# Fitting a nanobody to the helical face of YmgB/AriR

This site asks a binder to cover greasy helical surface while accommodating the carboxylates, amide and arginine right beside it. Burying hydrocarbon is generally favorable, but polar groups stripped of water need new partners. The target is the biofilm development protein YmgB/AriR from Kosakonia.

Target sequence: MNNPTATLPQTLQSVFSVFEAEKEIIDEVTRELQAVKATVANKDIMLALIARVETETDVIRKDVLRNALELVVLRTLDV

Starting nanobody: QVQLQESGGGLVQAGGSLRLSCAASGNISLIRIMGWYRQAPGKEREFVAAIDIRGRAAYADSVKGRFTISRDNAKNTVYLQMNSLKPEDTAVYYCASLTGLYWGQGTQVTVSS

Folding the sequences together gives this model.
């Protein structure tokens, strides 16, 4: 009954179609990491997002970053 | 450290409406995106809707236009307004965090023809 969401690819599709700013930030962070690392894992993306949250001063942008972090966690459960 | 408690389930005729509530308590700062999932007997659990703290909502295709998710942050409560109900909507409905780390106990919704 308490099955994790890792088996729900439709959840990811539906959520990313609405949370476009969060997806764009995830993609941007991923591209930046790919430029300097041979392999980029979801853990690397999470750490980079945490660092951005810690330095962001705008309340709205910080909220978007925190949501992006949750979406990467969801994607990690899907793998 | 988060408790989710659903209410509002029941028996309703096809074409009718029902409103589910989900109250969150505990360390609610751990939850940013809340949602509803449902599971009918013999079927896999499916996503219904999710809403973030600013009120942006995502829906499964099967419920778009009929269901509305909303949120009252002052009460830490998420609602699911279900209109134009069909027998196919019969399921146990679960309030959950988006990632599935926290789940409610579920509330039964039964839509009779």

Nothing here is measured at the bench: every structure and every outcome comes from computational prediction. Each step makes one or more swaps in the template, meaning the best design so far. Numbering runs sequentially along each chain and follows no antibody scheme.

## CDR1 and the polar patch

Step 1 makes I33V in CDR1, and predicted binding is reduced. The binder's I33 rests against target F19 and N67, while its backbone hydrogen-bonds to target E70. Valine keeps the branch but is one carbon shorter, so it may fill this space less well. The variant cannot be placed reliably, which leaves that explanation an inference.

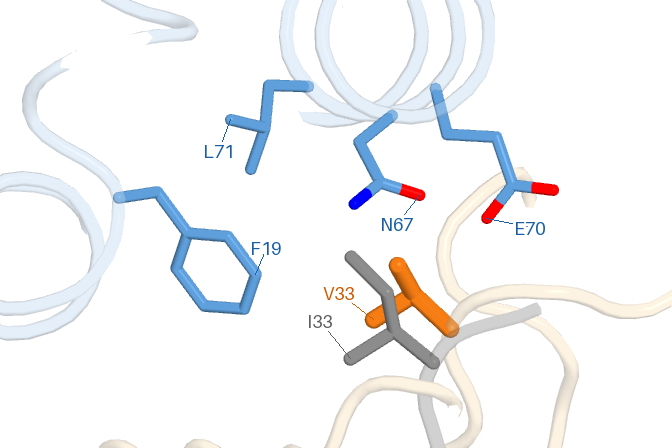
I33V beside target F19, N67, E70 and L71, with the old side chain gray, the new one orange and target residues blue. Here and below, any dashes link polar atoms that lie close in one sampled model; only those that persist from model to model count as bonds in the text.

Step 2, I31V, is predicted to be neutral. The binder's I31 has no steady partner, and valine only grazes target E70. Elsewhere, binder R54 loses its salt bridge to target E22 at no evident net cost. The same trimming that hurts at position 33 is tolerated here, probably because little is buried. The template stays as it is.

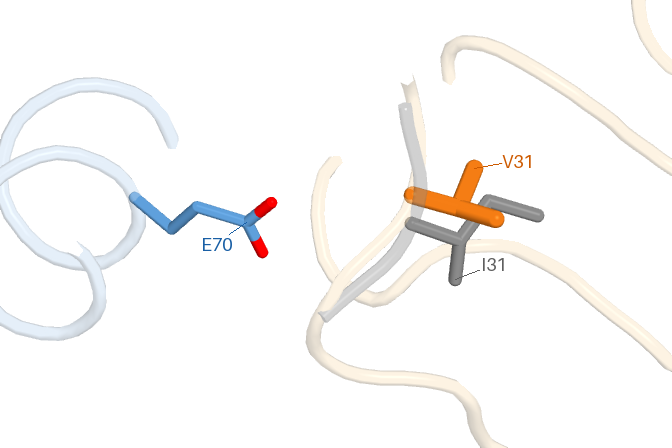
I31V with target E70.

Step 3 combines R32K with D52R in CDR2, for a predicted loss. In the template, binder R32 forms a salt bridge with target D63 and hydrogen-bonds to that residue's backbone and to N67. Binder D52 lies against target F19 and also bonds to N67. Lysine offers fewer hydrogen-bonding directions, and arginine at 52 adds bulk while reversing the charge. Either could be responsible, and no dependable pose emerges.

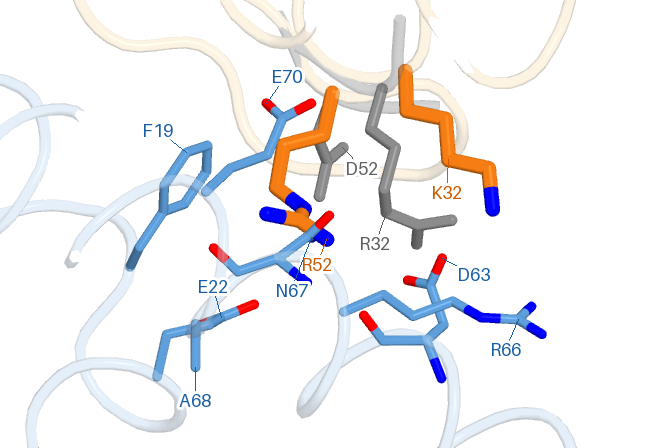
R32K/D52R laid onto the earlier design's pose, near target F19, E22, D63, R66, N67 and E70.

## CDR2 between acidic and nonpolar surface

Step 4 tries D52G, which outperforms the template in silico. The binder's aspartate bonds to target N67 but sits close to the like charges of target E22 and D63. Glycine gives up that bond and only brushes target F19, so relief of repulsion is a plausible source of the gain. Binder R56 now lies against target V18 and bonds to its backbone, and binder E44 reaches target A6, although the bridge from binder R54 to target E22 goes. D52G is carried forward.

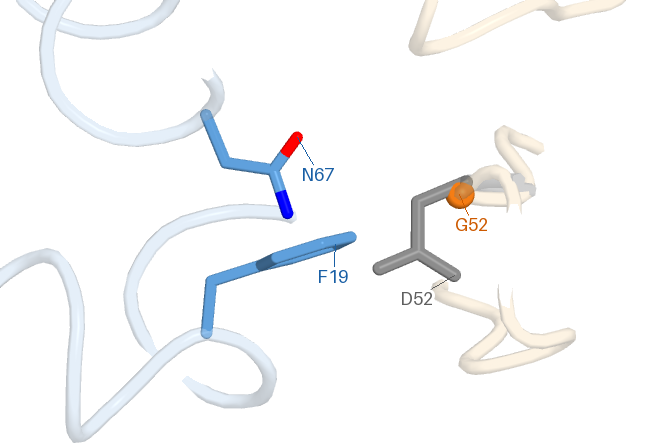
D52G with target F19 and N67.

Step 5, A58T, brings a large predicted loss. The methyl of binder A58 nestles against target V15 and V18. Threonine adds a branch next to the backbone and a hydroxyl, either of which could suit this nonpolar spot poorly. Its own contacts are too uncertain to read, and alanine stays.

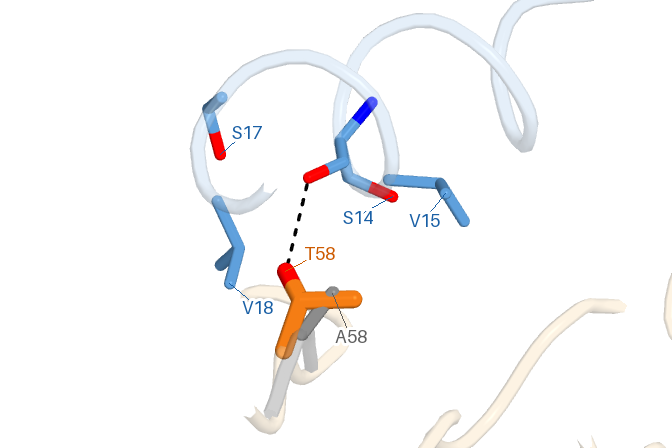
A58T among target S14, V15, S17 and V18.

In step 6, I53S is predicted to be deleterious. Binder I53 hardly reaches target D63, whereas serine hydrogen-bonds to it. Binder I33 also gains contact with target E70, but binder R32 loses its bond to the D63 backbone and binder E44 leaves target A6. A new hydrogen bond may not repay what shifts around it, and the swap is dropped.

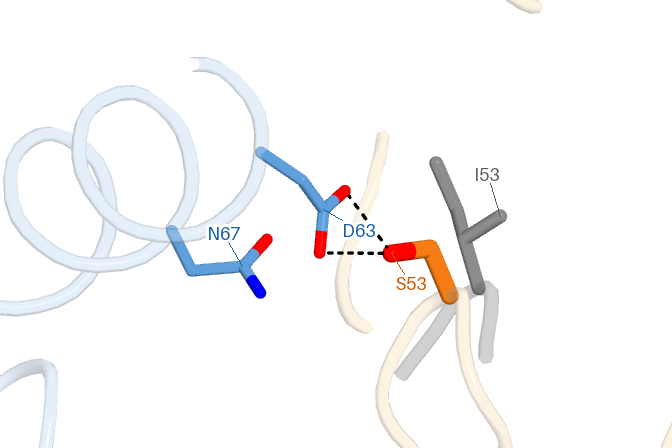
I53S with target D63 and N67.

Step 7 makes Y59S, which underperforms in silico. The backbone of binder Y59 hydrogen-bonds to target S14, while serine keeps only a glancing contact. Because the lost bond belongs to the main chain, the ring may serve to hold this stretch in position. Added contact between binder I33 and target E70 does not compensate, so tyrosine stays.

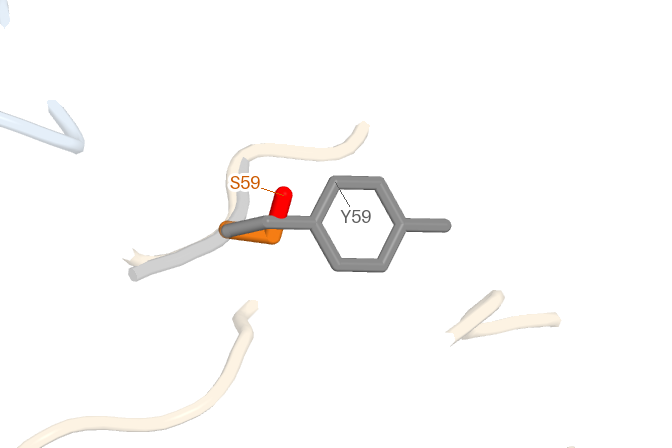
Y59S, with no target residue close enough to be drawn.

## CDR1 facing target D63, R66 and N67

Step 8, R32N, yields a large predicted gain. The binder's arginine pairs with target D63 but also brings positive charge close to target R66. Asparagine trades the salt bridge for neutral hydrogen bonds to D63 and N67, still rests against R66, and bonds through its backbone to target E70. An amide both donates and accepts, which likely suits this patch of mixed charge. Binder F47 and L98 also pick up target V15, and binder T99 meets E70. R32N joins the template.

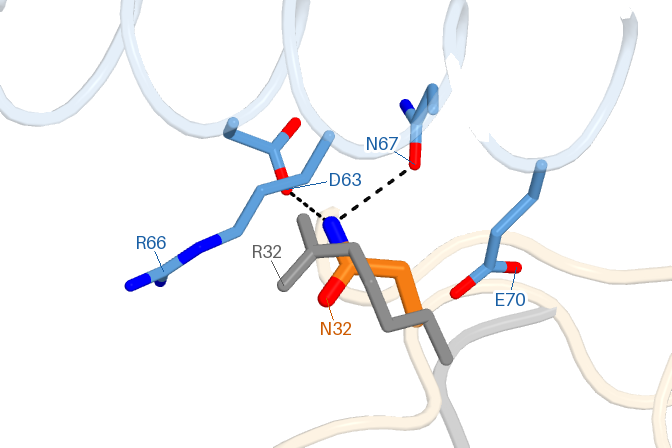
R32N with target D63, R66, N67 and E70.

With N32T in step 9, predicted binding is sharply reduced. No trustworthy pose remains to show what becomes of the bonds to target D63, N67 and E70. Threonine is also small and neutral, but its lone hydroxyl probably cannot span the partners that the amide reaches. The template keeps N32.

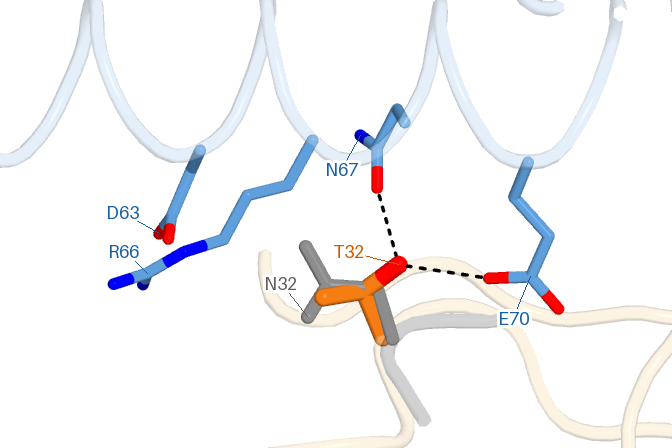
N32T beside target D63, R66, N67 and E70.

## The loop edges and CDR3

Step 10 makes L30I/I53R, and predicted binding is improved. Before and after, binder position 30 only skims target E70, and position 53 only skims target D63. The visible change is a new hydrogen bond from binder N32 to the D63 backbone. Arginine may add longer-range attraction to that acidic residue, but this step cannot divide the credit. Both swaps are kept.

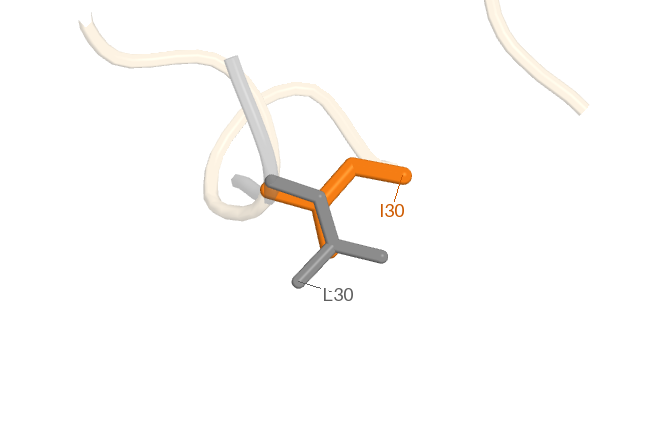
L30I, with no target residue near enough to appear.

Step 11, R53I/L98I, is a predicted loss. Binder position 53 gives up its charge while staying at the fringe of target D63. In CDR3, binder L98 touches target V15 and L74, whereas isoleucine keeps only L74, and binder I33 gains target L71. This pair alone does not reveal which swap is costly, and neither is retained.

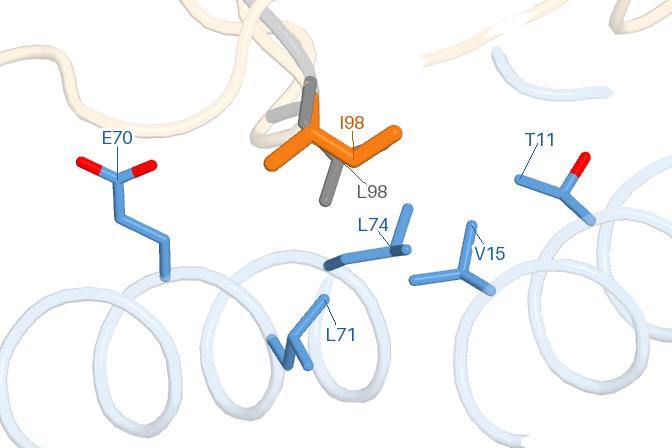
L98I among target T11, V15, E70, L71 and L74.

## The loops around target F19

In step 12, N32K/I33G underperforms badly in silico. Lysine replaces the binder amide that bonds to target D63 and N67, and would return positive charge to the vicinity of target R66. Glycine removes the side chain covering target F19 and may loosen the loop. The complex cannot be modelled with confidence, so both remain suspects and the template stands.

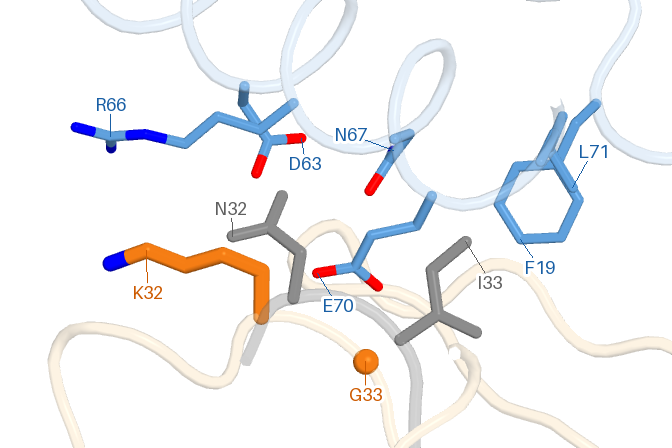
N32K/I33G laid onto the earlier design's pose, with target F19, D63, R66, N67, E70 and L71.

Step 13, G52S/R54N, is predicted to be strongly deleterious. Serine makes fuller contact with target F19 than glycine does, while asparagine replaces binder R54's salt bridge to target D63 with a hydrogen bond. Binder R56 also stops leaning on target V18. Loss of the charge pair, or a loop disturbed by a side chain at 52, could explain the drop. Both swaps are discarded.

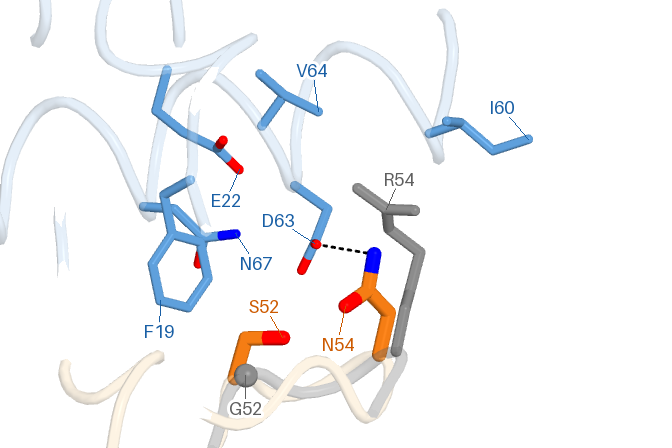
G52S/R54N with target F19, E22, I60, D63, V64 and N67.

Step 14 tries R56H/A58M, and predicted binding is reduced. Histidine keeps target F19 but loses the arginine's contact with target V18, including the backbone bond. Methionine still touches target V15 and V18, yet binder F47 comes away from target T11 and V15, perhaps displaced by the added bulk. Binder R54, T99 and L101 gain target E22, L74 and L77 respectively, without making up the difference. The two effects cannot be separated, and the template is unchanged.

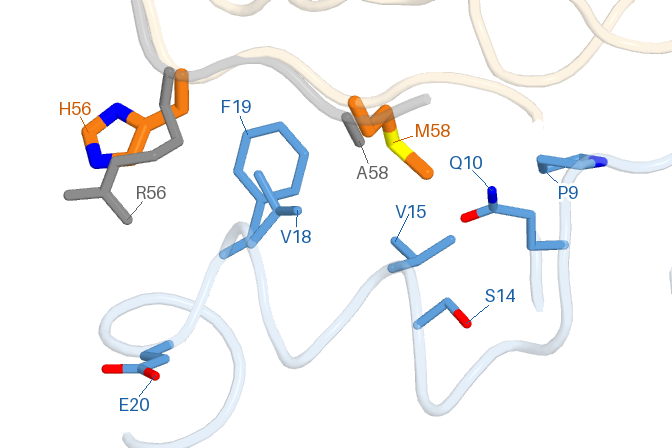
R56H/A58M near target S14, V15, V18 and F19.

## CDR3 and CDR1 along the target helix

Step 15 makes L98I alone, leaving predicted binding unchanged. Again the binder's isoleucine keeps target L74 and loses V15, while binder I33 gains target L71, possibly an even exchange. This points to R53I as the costly swap in step 11 and supports a role for R53 in step 10, although direct contacts do not explain it. Leucine stays.

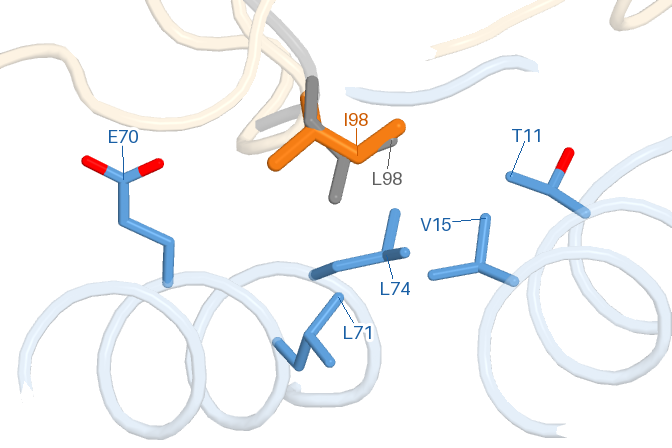
L98I with target T11, V15, E70, L71 and L74.

Step 16, N32D, produces a large predicted loss. Aspartate nearly matches the shape of the binder's asparagine, but its side chain cannot donate hydrogen bonds to target D63, and it places negative charge near both D63 and target E70. Those penalties presumably outweigh any attraction to target R66. The variant has no reliable placement and is set aside.

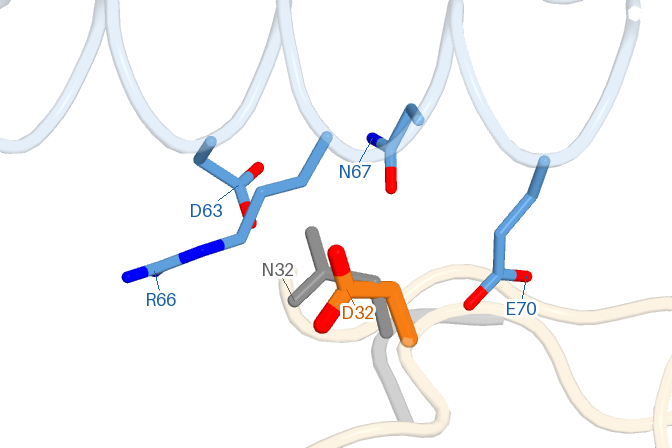
N32D beside target D63, R66, N67 and E70.

## The whole interface

The best design carries L30I/R32N/D52G/I53R. It far outperforms the starting nanobody in silico, and its interface is modelled with confidence.

Final sequence: QVQLQESGGGLVQAGGSLRLSCAASGNISIINIMGWYRQAPGKEREFVAAIGRRGRAAYADSVKGRFTISRDNAKNTVYLQMNSLKPEDTAVYYCASLTGLYWGQGTQVTVSS

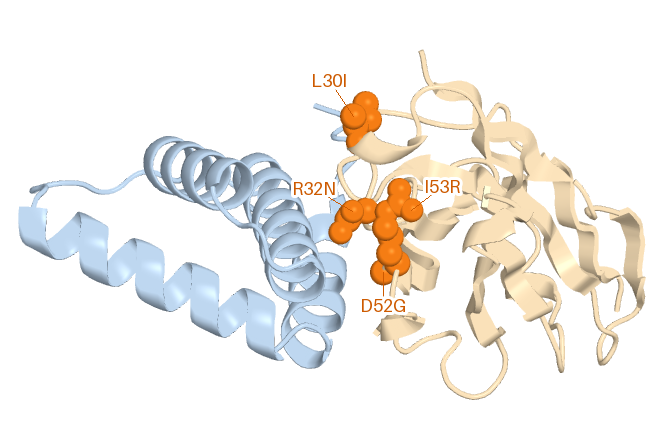
The whole final complex, with the target pale blue, the binder pale orange and side chains that differ from the start as orange spheres.

At the polar patch, the predictions favor a neutral amide at binder position 32, bonding to target D63 and N67, beside an isoleucine at 33 that covers target F19. In CDR2 they favor glycine at 52 and arginine at 53. Binder R54 pairing with target D63 and binder R56 lying over target V18 and F19 also look worth keeping, though each is changed only alongside another swap.

Along the nonpolar surface, they favor a small alanine at binder position 58 against target V15 and V18, with tyrosine at 59 bonding through its backbone to target S14. Framework residues 44 to 47 extend the interface over target A6, T7, T11 and V15. Binder position 98 accepts leucine or isoleucine against target L74, and position 31 tolerates valine.

The predictions disfavor acidic side chains at binder positions 32 and 52, arginine at 32, threonine at 32 or 58, valine at 33, and serine at 53 or 59. Overall, they favor matching each charge to its whole neighborhood, since a salt bridge or hydrogen bond can be worth giving up when it comes with a like charge close by.